Interviewer: The target is an endonuclease domain-containing protein from Paracoccaceae, possibly just one domain of it.

Target sequence: MQQTDLSKSRARHMRKEITPAERALWSVLRNLRFKGLKVRRQVPIGPYIADFYCADHRLIIEADGSGHGSPRDAQRDQWLATQGFRVLRLWNQEVLTNLPGCLATITCHTPEH

Starting minibinder: QDKPLTPKQRVWFIVLVMFFAGDDPRKARQAIREIRQAKTQREAFRALEKYMPKKDVRDIRRLFRMQFPGQ

Predicted starting complex, target first:
């Protein structure tokens, strides 16, 4: 069951098409655009794949369309926290309608030194 | 038609310029100065084109259409 669950999770993620919210976030996060920080997309971390990852802050940024705290999301976030990662979830609708607000939120999680 | 630049759109442009500029404040300040005085969306994009790489302006145009559909 663990092998099947991991394989299913990775297969689902690999087949997932980029959403408009993810495209918008990537447009502002790629190429060191955000504060000169390197942000990677679709990063494998243990059994999970992070939407966006900033290694300098161990920060995972997730565009969240379901947003309702599924048991899998809670288990994923808890495991990531035990590994020292911080997870910032941004609602897709907020990304699409208030990108500056989302950028301010990310800034709060990426303090200078 | 050259649509007016709304206050929300002006702030949106200023924030985007600040983040796309990264650590190069001189061109960002110049673009922001012109965006503050822009009256139309076209004028705001001309300020971006003057001070920012073409690829960044292209990305900002796409983002603008997503954030302000139908405008």
């Amino acid at each position: 069951m663990q092998q099947t669950d991991l394989s299913k999770s990775r297969a689902r993620h690999m087949r997932k098409e980029i959403t408009p919210a993810e495209r918008a976030l990537w447009s502002v996060l790629r190429n060191l655009r955000f504060k000169g920080l390197k942000v990677r997309r679709q990063v494998p971390i243990g059994p999970y794949i992070a939407d966006f990852y900033c290694a300098d802050h161990r920060l995972i940024i997730e565009a969240d369309g379901s947003g309702h705290g599924s048991p899998r999301d809670a288990q994923r976030d808890q495991w990531l926290a035990t590994q020292g990662f911080r997870v910032l979830r941004l609602w897709n609708q907020e990304v699409l309608t208030n990108l500056p607000g989302c950028l301010a939120t990310i800034t709060c999680h990426t303090p200078e030194h | 038609q050259d649509k007016p630049l709304t206050p929300k759109q002006r702030v949106w442009f200023i924030v985007l310029v600040m983040f796309f500029a990264g650590d190069d404040p001189r061109k960002a300040r110049q673009a922001i100065r012109e965006i503050r005085q822009a009256k139309t969306q076209r004028e705001a994009f001309r300020a971006l084109e003057k001070y920012m790489p073409k690829k960044d302006v292209r990305d900002i145009r796409r983002l603008f259409r997503m954030q302000f559909p139908g405008q």

Designer: All structures and binding effects here are computed rather than measured, so they may be mistaken.

Interviewer: In the binder's first helix, Trp12 rests against the target's Pro100. What does p.Trp12Phe do?

Designer: It is expected to help, and becomes the baseline, the design that later variants build on and are compared with. Phe12 still lies against Pro100. Proline rings pair well with aromatic faces, and the smaller ring may fit better, though the contacts don't show why.

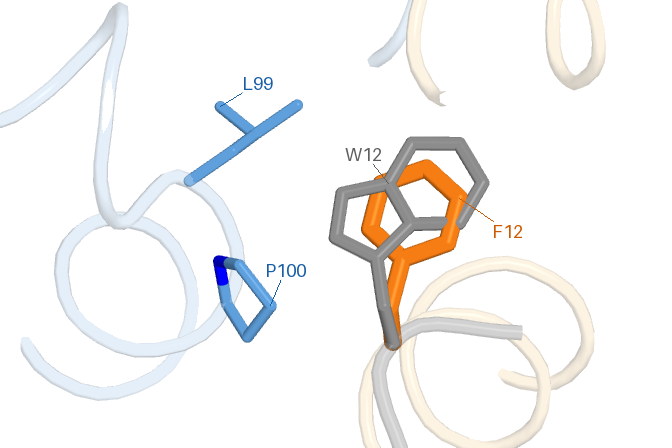
Close-up of p.Trp12Phe near target Leu99 and Pro100, with the old side chain gray, the new one orange and target residues blue. Only one of the repeated predictions is pictured each time, with dashes for its possible hydrogen bonds; the text counts only contacts that most of the models share.

Interviewer: In the binder's fourth helix, Asp59 forms salt bridges with target Arg30 and Arg33. What about p.Asp59Glu?

Designer: That comes out behind in the prediction. Glu59 keeps the Arg30 bridge and touches target Ser27, but loses Arg33. The extra carbon probably carries the charge past the spot where it can serve both arginines.

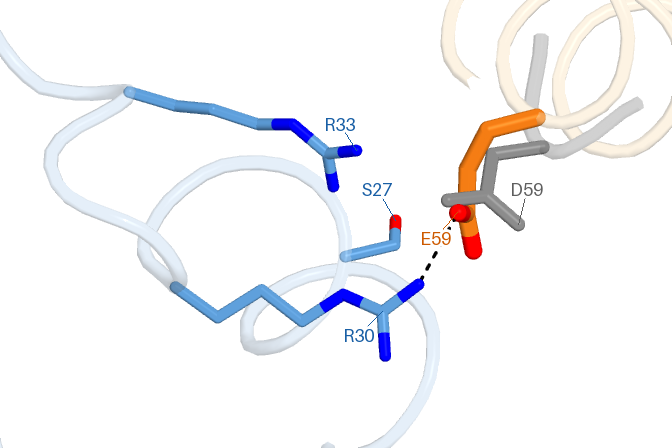
Close-up of p.Asp59Glu with target Ser27, Arg30 and Arg33.

Interviewer: Binder Phe20, in the first helix, sits against target Val28 and Arg33. How does p.Phe20Glu fare?

Designer: The modelled interface deteriorates sharply, and the binder has no reliable placement. An acid might seem a natural partner for arginine, but it likely cannot replace a ring that covers both the valine and part of the arginine's side chain.

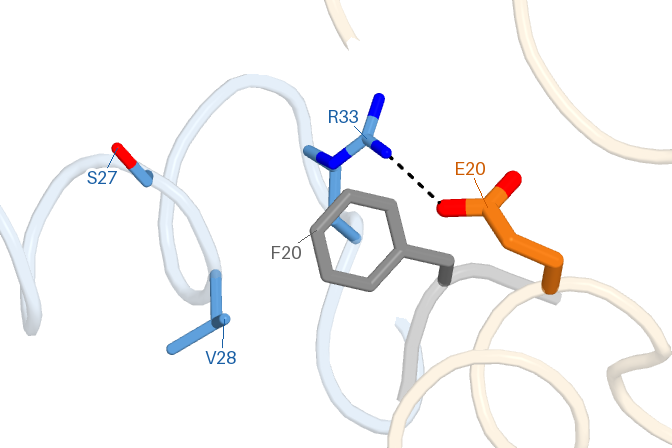
Close-up of p.Phe20Glu with target Ser27, Val28 and Arg33.

Interviewer: Back to the binder's Phe12, on target Pro100. What happens with p.Phe12Tyr?

Designer: It is expected to hurt badly. Tyr12 only grazes Pro100. Elsewhere, binder Asp59 gains packing against target Arg33, while binder Gln67 stops packing against target Leu99. The added hydroxyl may be hard to accommodate, nudging the ring away and shifting the binder.

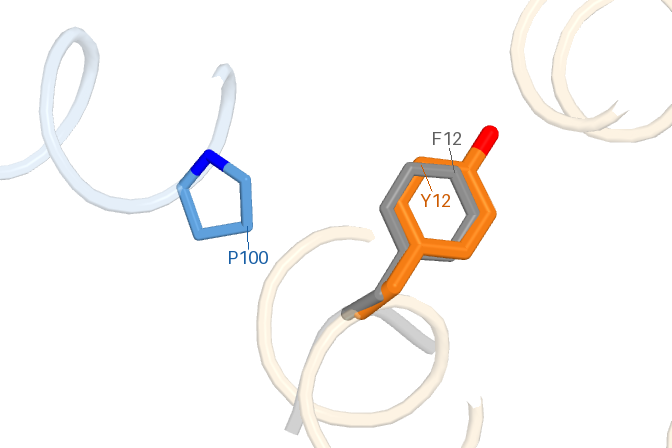
Close-up of p.Phe12Tyr with target Pro100.

Interviewer: Also in the first helix, binder Phe19 contacts target Phe34 and Leu103. And p.Phe19Trp?

Designer: The modelled interface improves greatly, so the baseline now carries both Phe12 and Trp19. The tryptophan keeps both contacts, reaches target Val28 and Ile106, and hydrogen-bonds to the backbone of Val28 and Arg33. Binder Leu16 also settles against target Leu99. The larger ring probably fills this hydrophobic patch more fully, and it brings an NH donor that phenylalanine lacks.

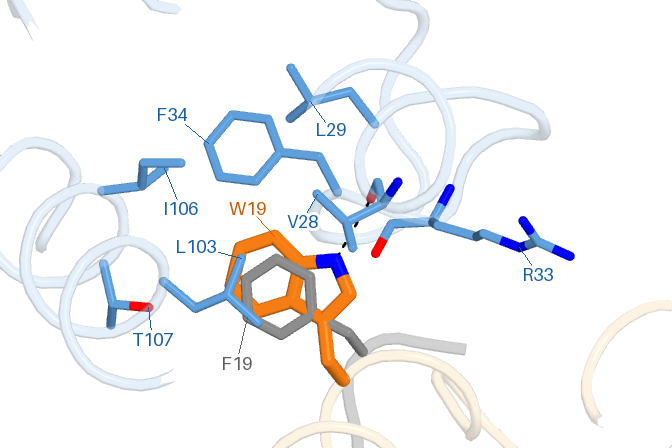
Close-up of p.Phe19Trp with target Val28, Leu29, Arg33, Phe34, Leu103, Ile106 and Thr107.

Interviewer: Next door, binder Phe20 still covers target Val28 and Arg33. What does p.Phe20Tyr give?

Designer: A variant that comes out far behind in the prediction. Tyr20 stays on Arg33 and hydrogen-bonds to the backbone of target Ser27, but leaves Val28. Binder Leu16 loses target Leu99, and binder Trp19 and Gln67 lose their bonds to the backbone of target Arg33 and Asn98, respectively. Accommodating the hydroxyl seems to disturb more than the new bond repays.

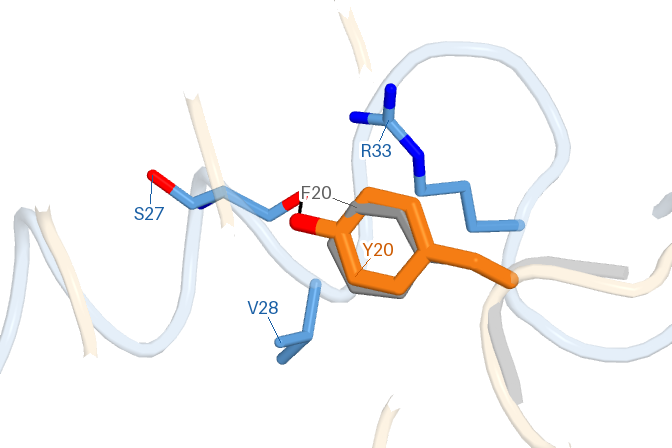
Close-up of p.Phe20Tyr with target Ser27, Val28 and Arg33.

Interviewer: Leu63, in the binder's fourth helix, nestles against target Ala24, Ser27 and Leu99. How about p.Leu63Lys?

Designer: That is expected to hurt a great deal, and no dependable binding arrangement emerges. Lysine would put a charge on a largely nonpolar surface, probably with nothing to compensate for the water it sheds.

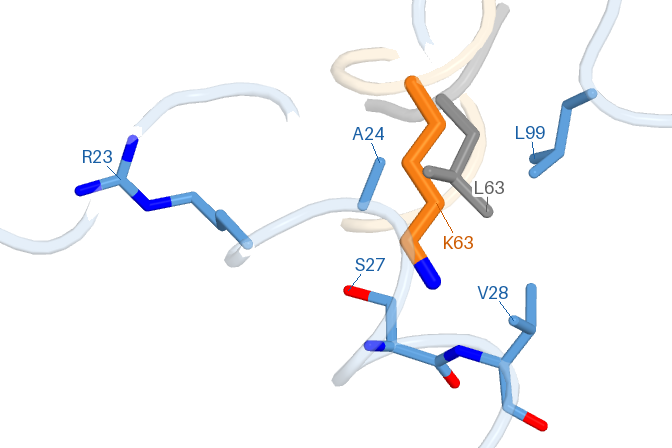
Close-up of p.Leu63Lys laid onto the baseline's pose, with target Arg23, Ala24, Ser27, Val28 and Leu99.

Interviewer: Further along that helix, binder Gln67 hydrogen-bonds to the backbone of target Val95, Leu96, Asn98 and Leu99, and lies against Thr97 and Leu99. What follows from p.Gln67Ser?

Designer: The modelled interface deteriorates severely. Ser67 merely brushes Leu96 and Leu99, and the hydrogen bonds are gone. Serine is polar, but apparently too short to reach that backbone.

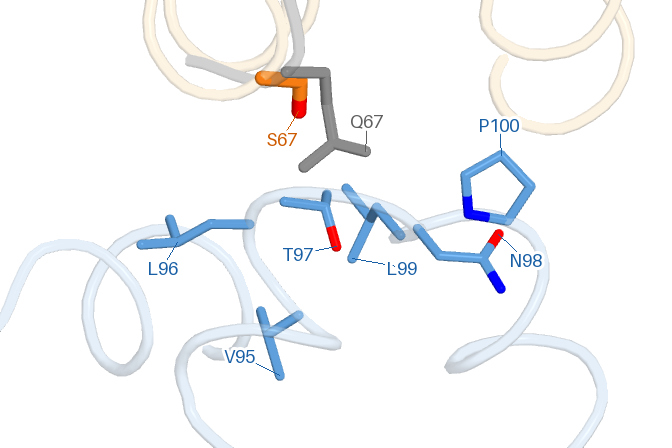
Close-up of p.Gln67Ser with target residues Val95 through Pro100.

Interviewer: And p.Gln67His, replacing that same backbone-bonding glutamine?

Designer: It comes out about level in the prediction, so Gln67 stays. His67 bonds to the backbone of target Thr97, Asn98 and Leu99 and packs against Leu96, Thr97 and Leu99. Similar reach and hydrogen-bonding ability probably let it do the same job with slightly different partners.

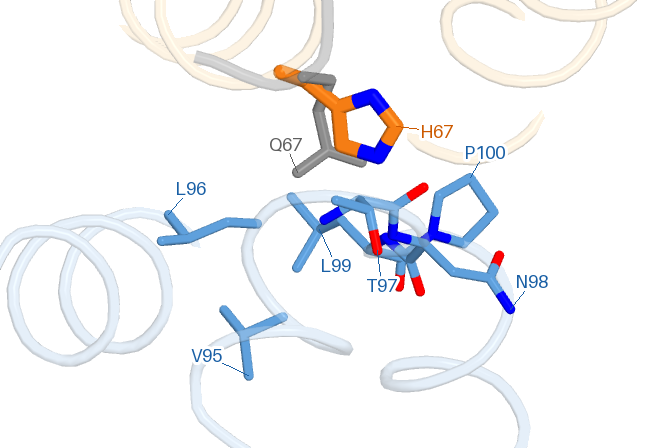
Close-up of p.Gln67His with target residues Val95 through Pro100.

Interviewer: Binder Lys55, in the fourth helix, only skims target Asn31 and Arg33. What is the effect of p.Lys55Tyr?

Designer: It comes out well behind in the prediction, with no trustworthy placement on the target. Such light original contacts don't explain that. Perhaps a rigid ring fits poorly where a flexible chain can bend aside.

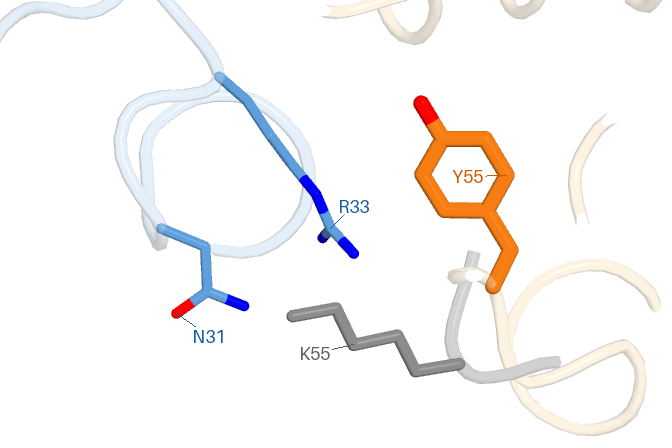
Close-up of p.Lys55Tyr laid onto the baseline's pose, with target Asn31 and Arg33.

Interviewer: What about p.Phe12Gly, at the binder ring that meets target Pro100?

Designer: The modelled interface deteriorates drastically, leaving the binder's position uncertain. Glycine offers no side chain to cover the proline, and its flexibility may also weaken the first helix.

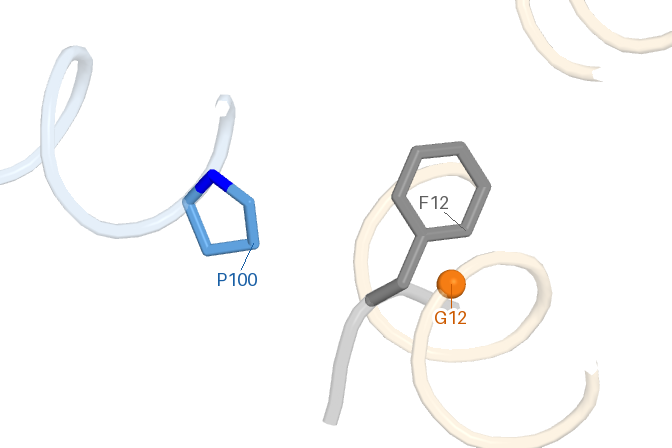
Close-up of p.Phe12Gly with target Pro100.

Interviewer: Returning to binder Gln67 and its bonds to the target backbone around Leu96, how does p.Gln67Val do?

Designer: It is expected to hurt considerably. Val67 retains only packing against target Leu99, and binder Trp19 loses its bond to the backbone of target Arg33. Valine's side chain cannot hydrogen-bond. With serine and histidine, this suggests the position needs both length and polarity.

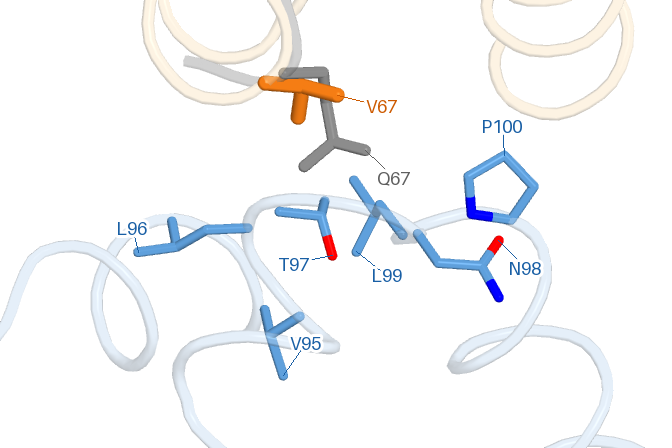
Close-up of p.Gln67Val with target residues Val95 through Pro100.

Interviewer: Binder Asp59 bridges target Arg30 and Arg33. What does the prediction make of p.Asp59Trp?

Designer: The variant comes out far behind, without a convincing bound arrangement. Tryptophan can stack on arginine, but here it removes the charge behind both salt bridges and may crowd the site too.

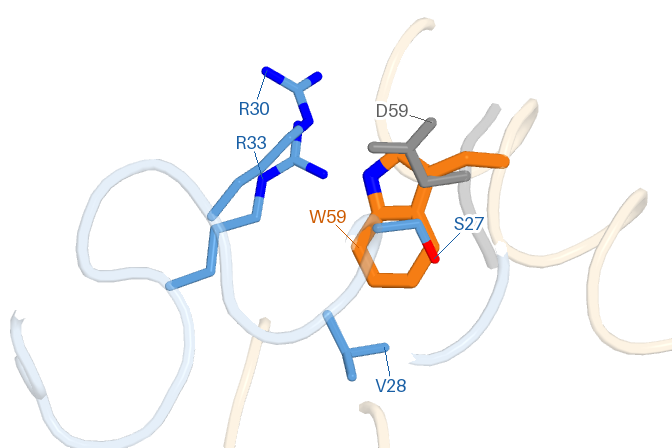
Close-up of p.Asp59Trp with target Ser27, Val28, Arg30 and Arg33.

Interviewer: Early in the binder's first helix, Lys8 hydrogen-bonds to the backbone of target Thr97. And p.Lys8Arg?

Designer: That is expected to make little difference, and the baseline keeps lysine. Arg8 makes the same bond, although binder Leu16 slips off target Leu99. Either long, positive donor seems adequate.

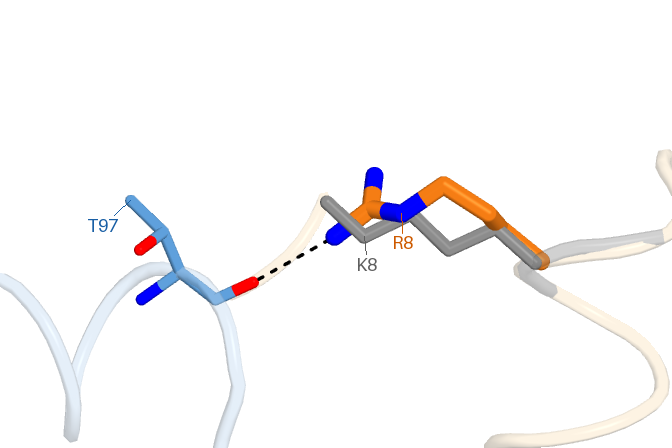
Close-up of p.Lys8Arg with target Thr97.

Interviewer: How does p.Asp59Gly turn out, at the binder acid paired with target Arg30 and Arg33?

Designer: The modelled interface deteriorates heavily, and the binder cannot be placed with confidence. Glycine cannot crowd anything, so losing the charge is a plausible cause shared with tryptophan, though a looser helix may contribute. Glutamate, which keeps one bridge, costs less than either.

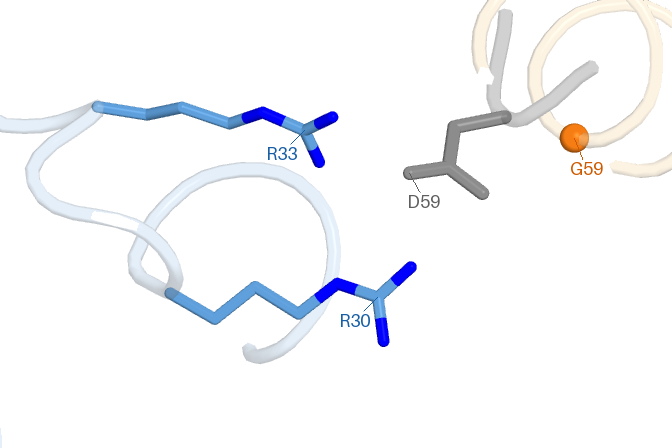
Close-up of p.Asp59Gly laid onto the baseline's pose, with target Arg30 and Arg33.

Interviewer: Take binder Leu63 again, against target Ala24, Ser27 and Leu99. What about p.Leu63Arg?

Designer: It is expected to hurt severely, again with no credible placement. As with lysine, a long, positive side chain seems ill-suited to this mostly nonpolar spot. Neither variant tells us how other hydrophobic residues would fare.

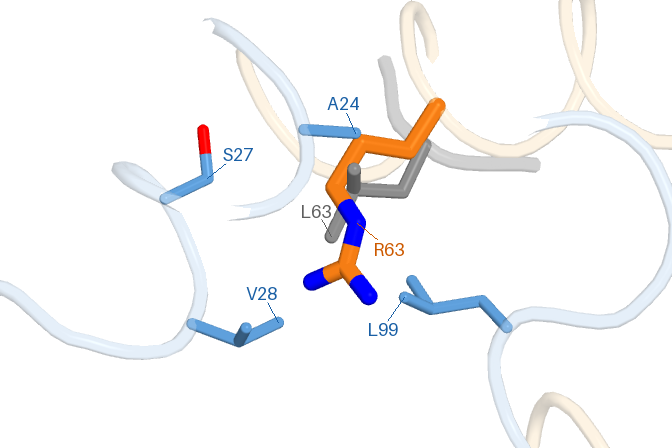
Close-up of p.Leu63Arg laid onto the baseline's pose, with target Ala24, Ser27, Val28 and Leu99.

Interviewer: And p.Lys55Arg, where the binder lightly touches target Asn31 and Arg33?

Designer: The modelled interface holds roughly steady, and Lys55 stays. Arg55 brings its positive charge close to Arg33 without an evident penalty. Unlike tyrosine, it preserves a flexible, charged chain, which may be what this edge of the interface tolerates.

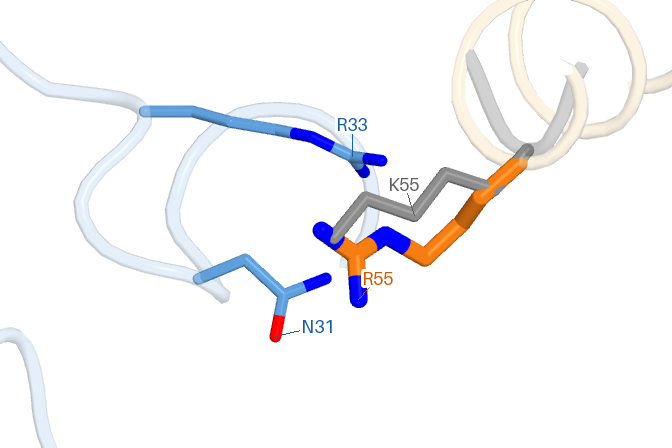
Close-up of p.Lys55Arg with target Asn31 and Arg33.

Interviewer: What happens with p.Phe20Leu, at the binder ring lying on target Val28 and Arg33?

Designer: It comes out a long way behind in the prediction, even though Leu20 touches both residues. Binder Trp19 picks up target Lys35 but loses its packing and hydrogen bond with Val28, and binder Leu16 leaves target Leu99. The flat phenyl ring may help hold its neighbors in place, which hydrophobicity alone doesn't achieve.

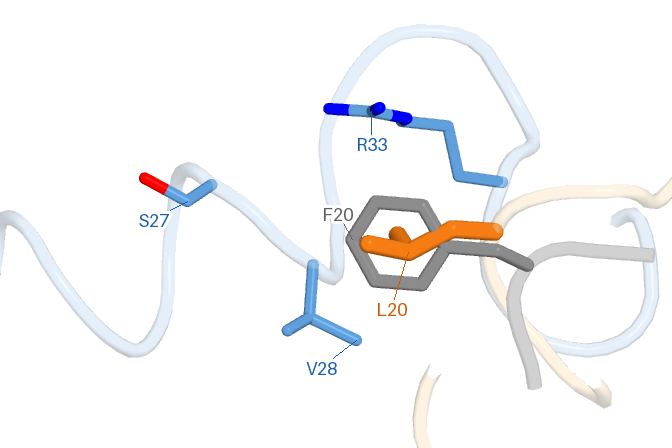
Close-up of p.Phe20Leu with target Ser27, Val28 and Arg33.

Interviewer: And p.Phe20Asn, at that same contact with target Val28 and Arg33?

Designer: That mutation is expected to hurt greatly. Asn20 leaves Val28 and scarcely reaches Arg33, while binder Trp19 loses its bond to the Arg33 backbone. A small polar group probably cannot cover this surface. Across these substitutions, the site appears to need phenylalanine's particular shape and nonpolar character.

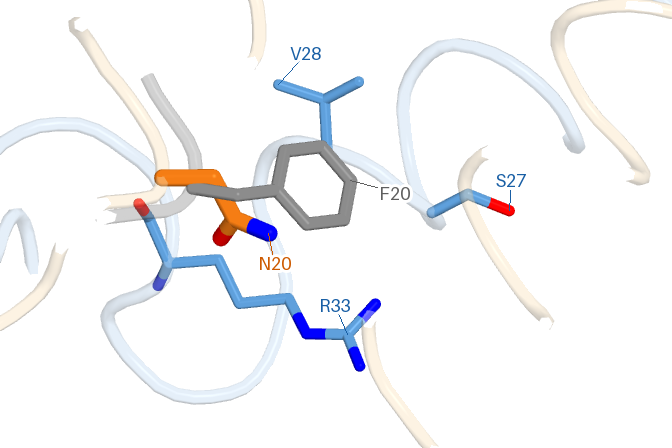
Close-up of p.Phe20Asn with target Ser27, Val28 and Arg33.

Interviewer: Which design is best overall?

Designer: The one carrying p.Trp12Phe + p.Phe19Trp. It comes out far ahead of the start in the prediction, with a confidently modelled interface and the larger step coming from Trp19.

Its sequence: QDKPLTPKQRVFFIVLVMWFAGDDPRKARQAIREIRQAKTQREAFRALEKYMPKKDVRDIRRLFRMQFPGQ

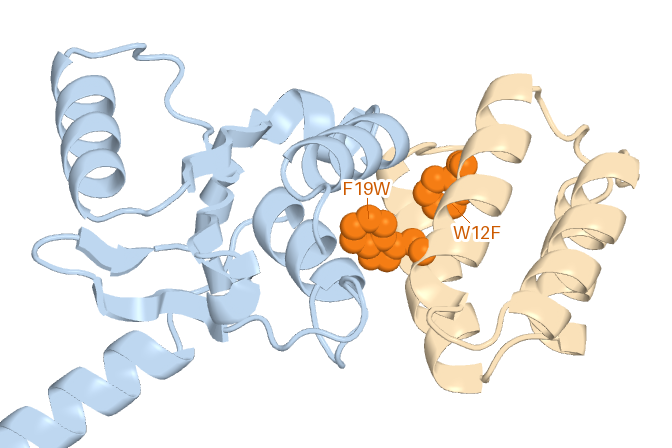
The whole final complex, with the target pale blue, the binder pale orange and the side chains at binder positions 12 and 19 as orange spheres.

Interviewer: So what does this target want from a binder?

Designer: On the binder's first helix, the predictions favor three aromatic residues: Phe12 on target Pro100, Phe20 across target Val28 and Arg33, and Trp19, which packs among target Val28, Phe34, Leu103 and Ile106 while bonding to backbone. Lysine or arginine serves at position 8, beside target Thr97.

On the fourth helix, they favor a short acid, Asp59, for target Arg30 and Arg33, and nonpolar Leu63 against target Ala24, Ser27 and Leu99. Position 67 needs a hydrogen-bonding side chain that reaches the target backbone around Asn98, such as glutamine or histidine. Binder Val15, Leu16 and Met66 add packing, and Asp56 another salt bridge to target Arg33, but these go untested.

The predictions argue against tyrosine at binder positions 12, 20 and 55, glycine at 12, and leucine or polar replacements at 20. They also disfavor lengthening or removing the acid at 59, positive charge at 63, and short side chains at 67.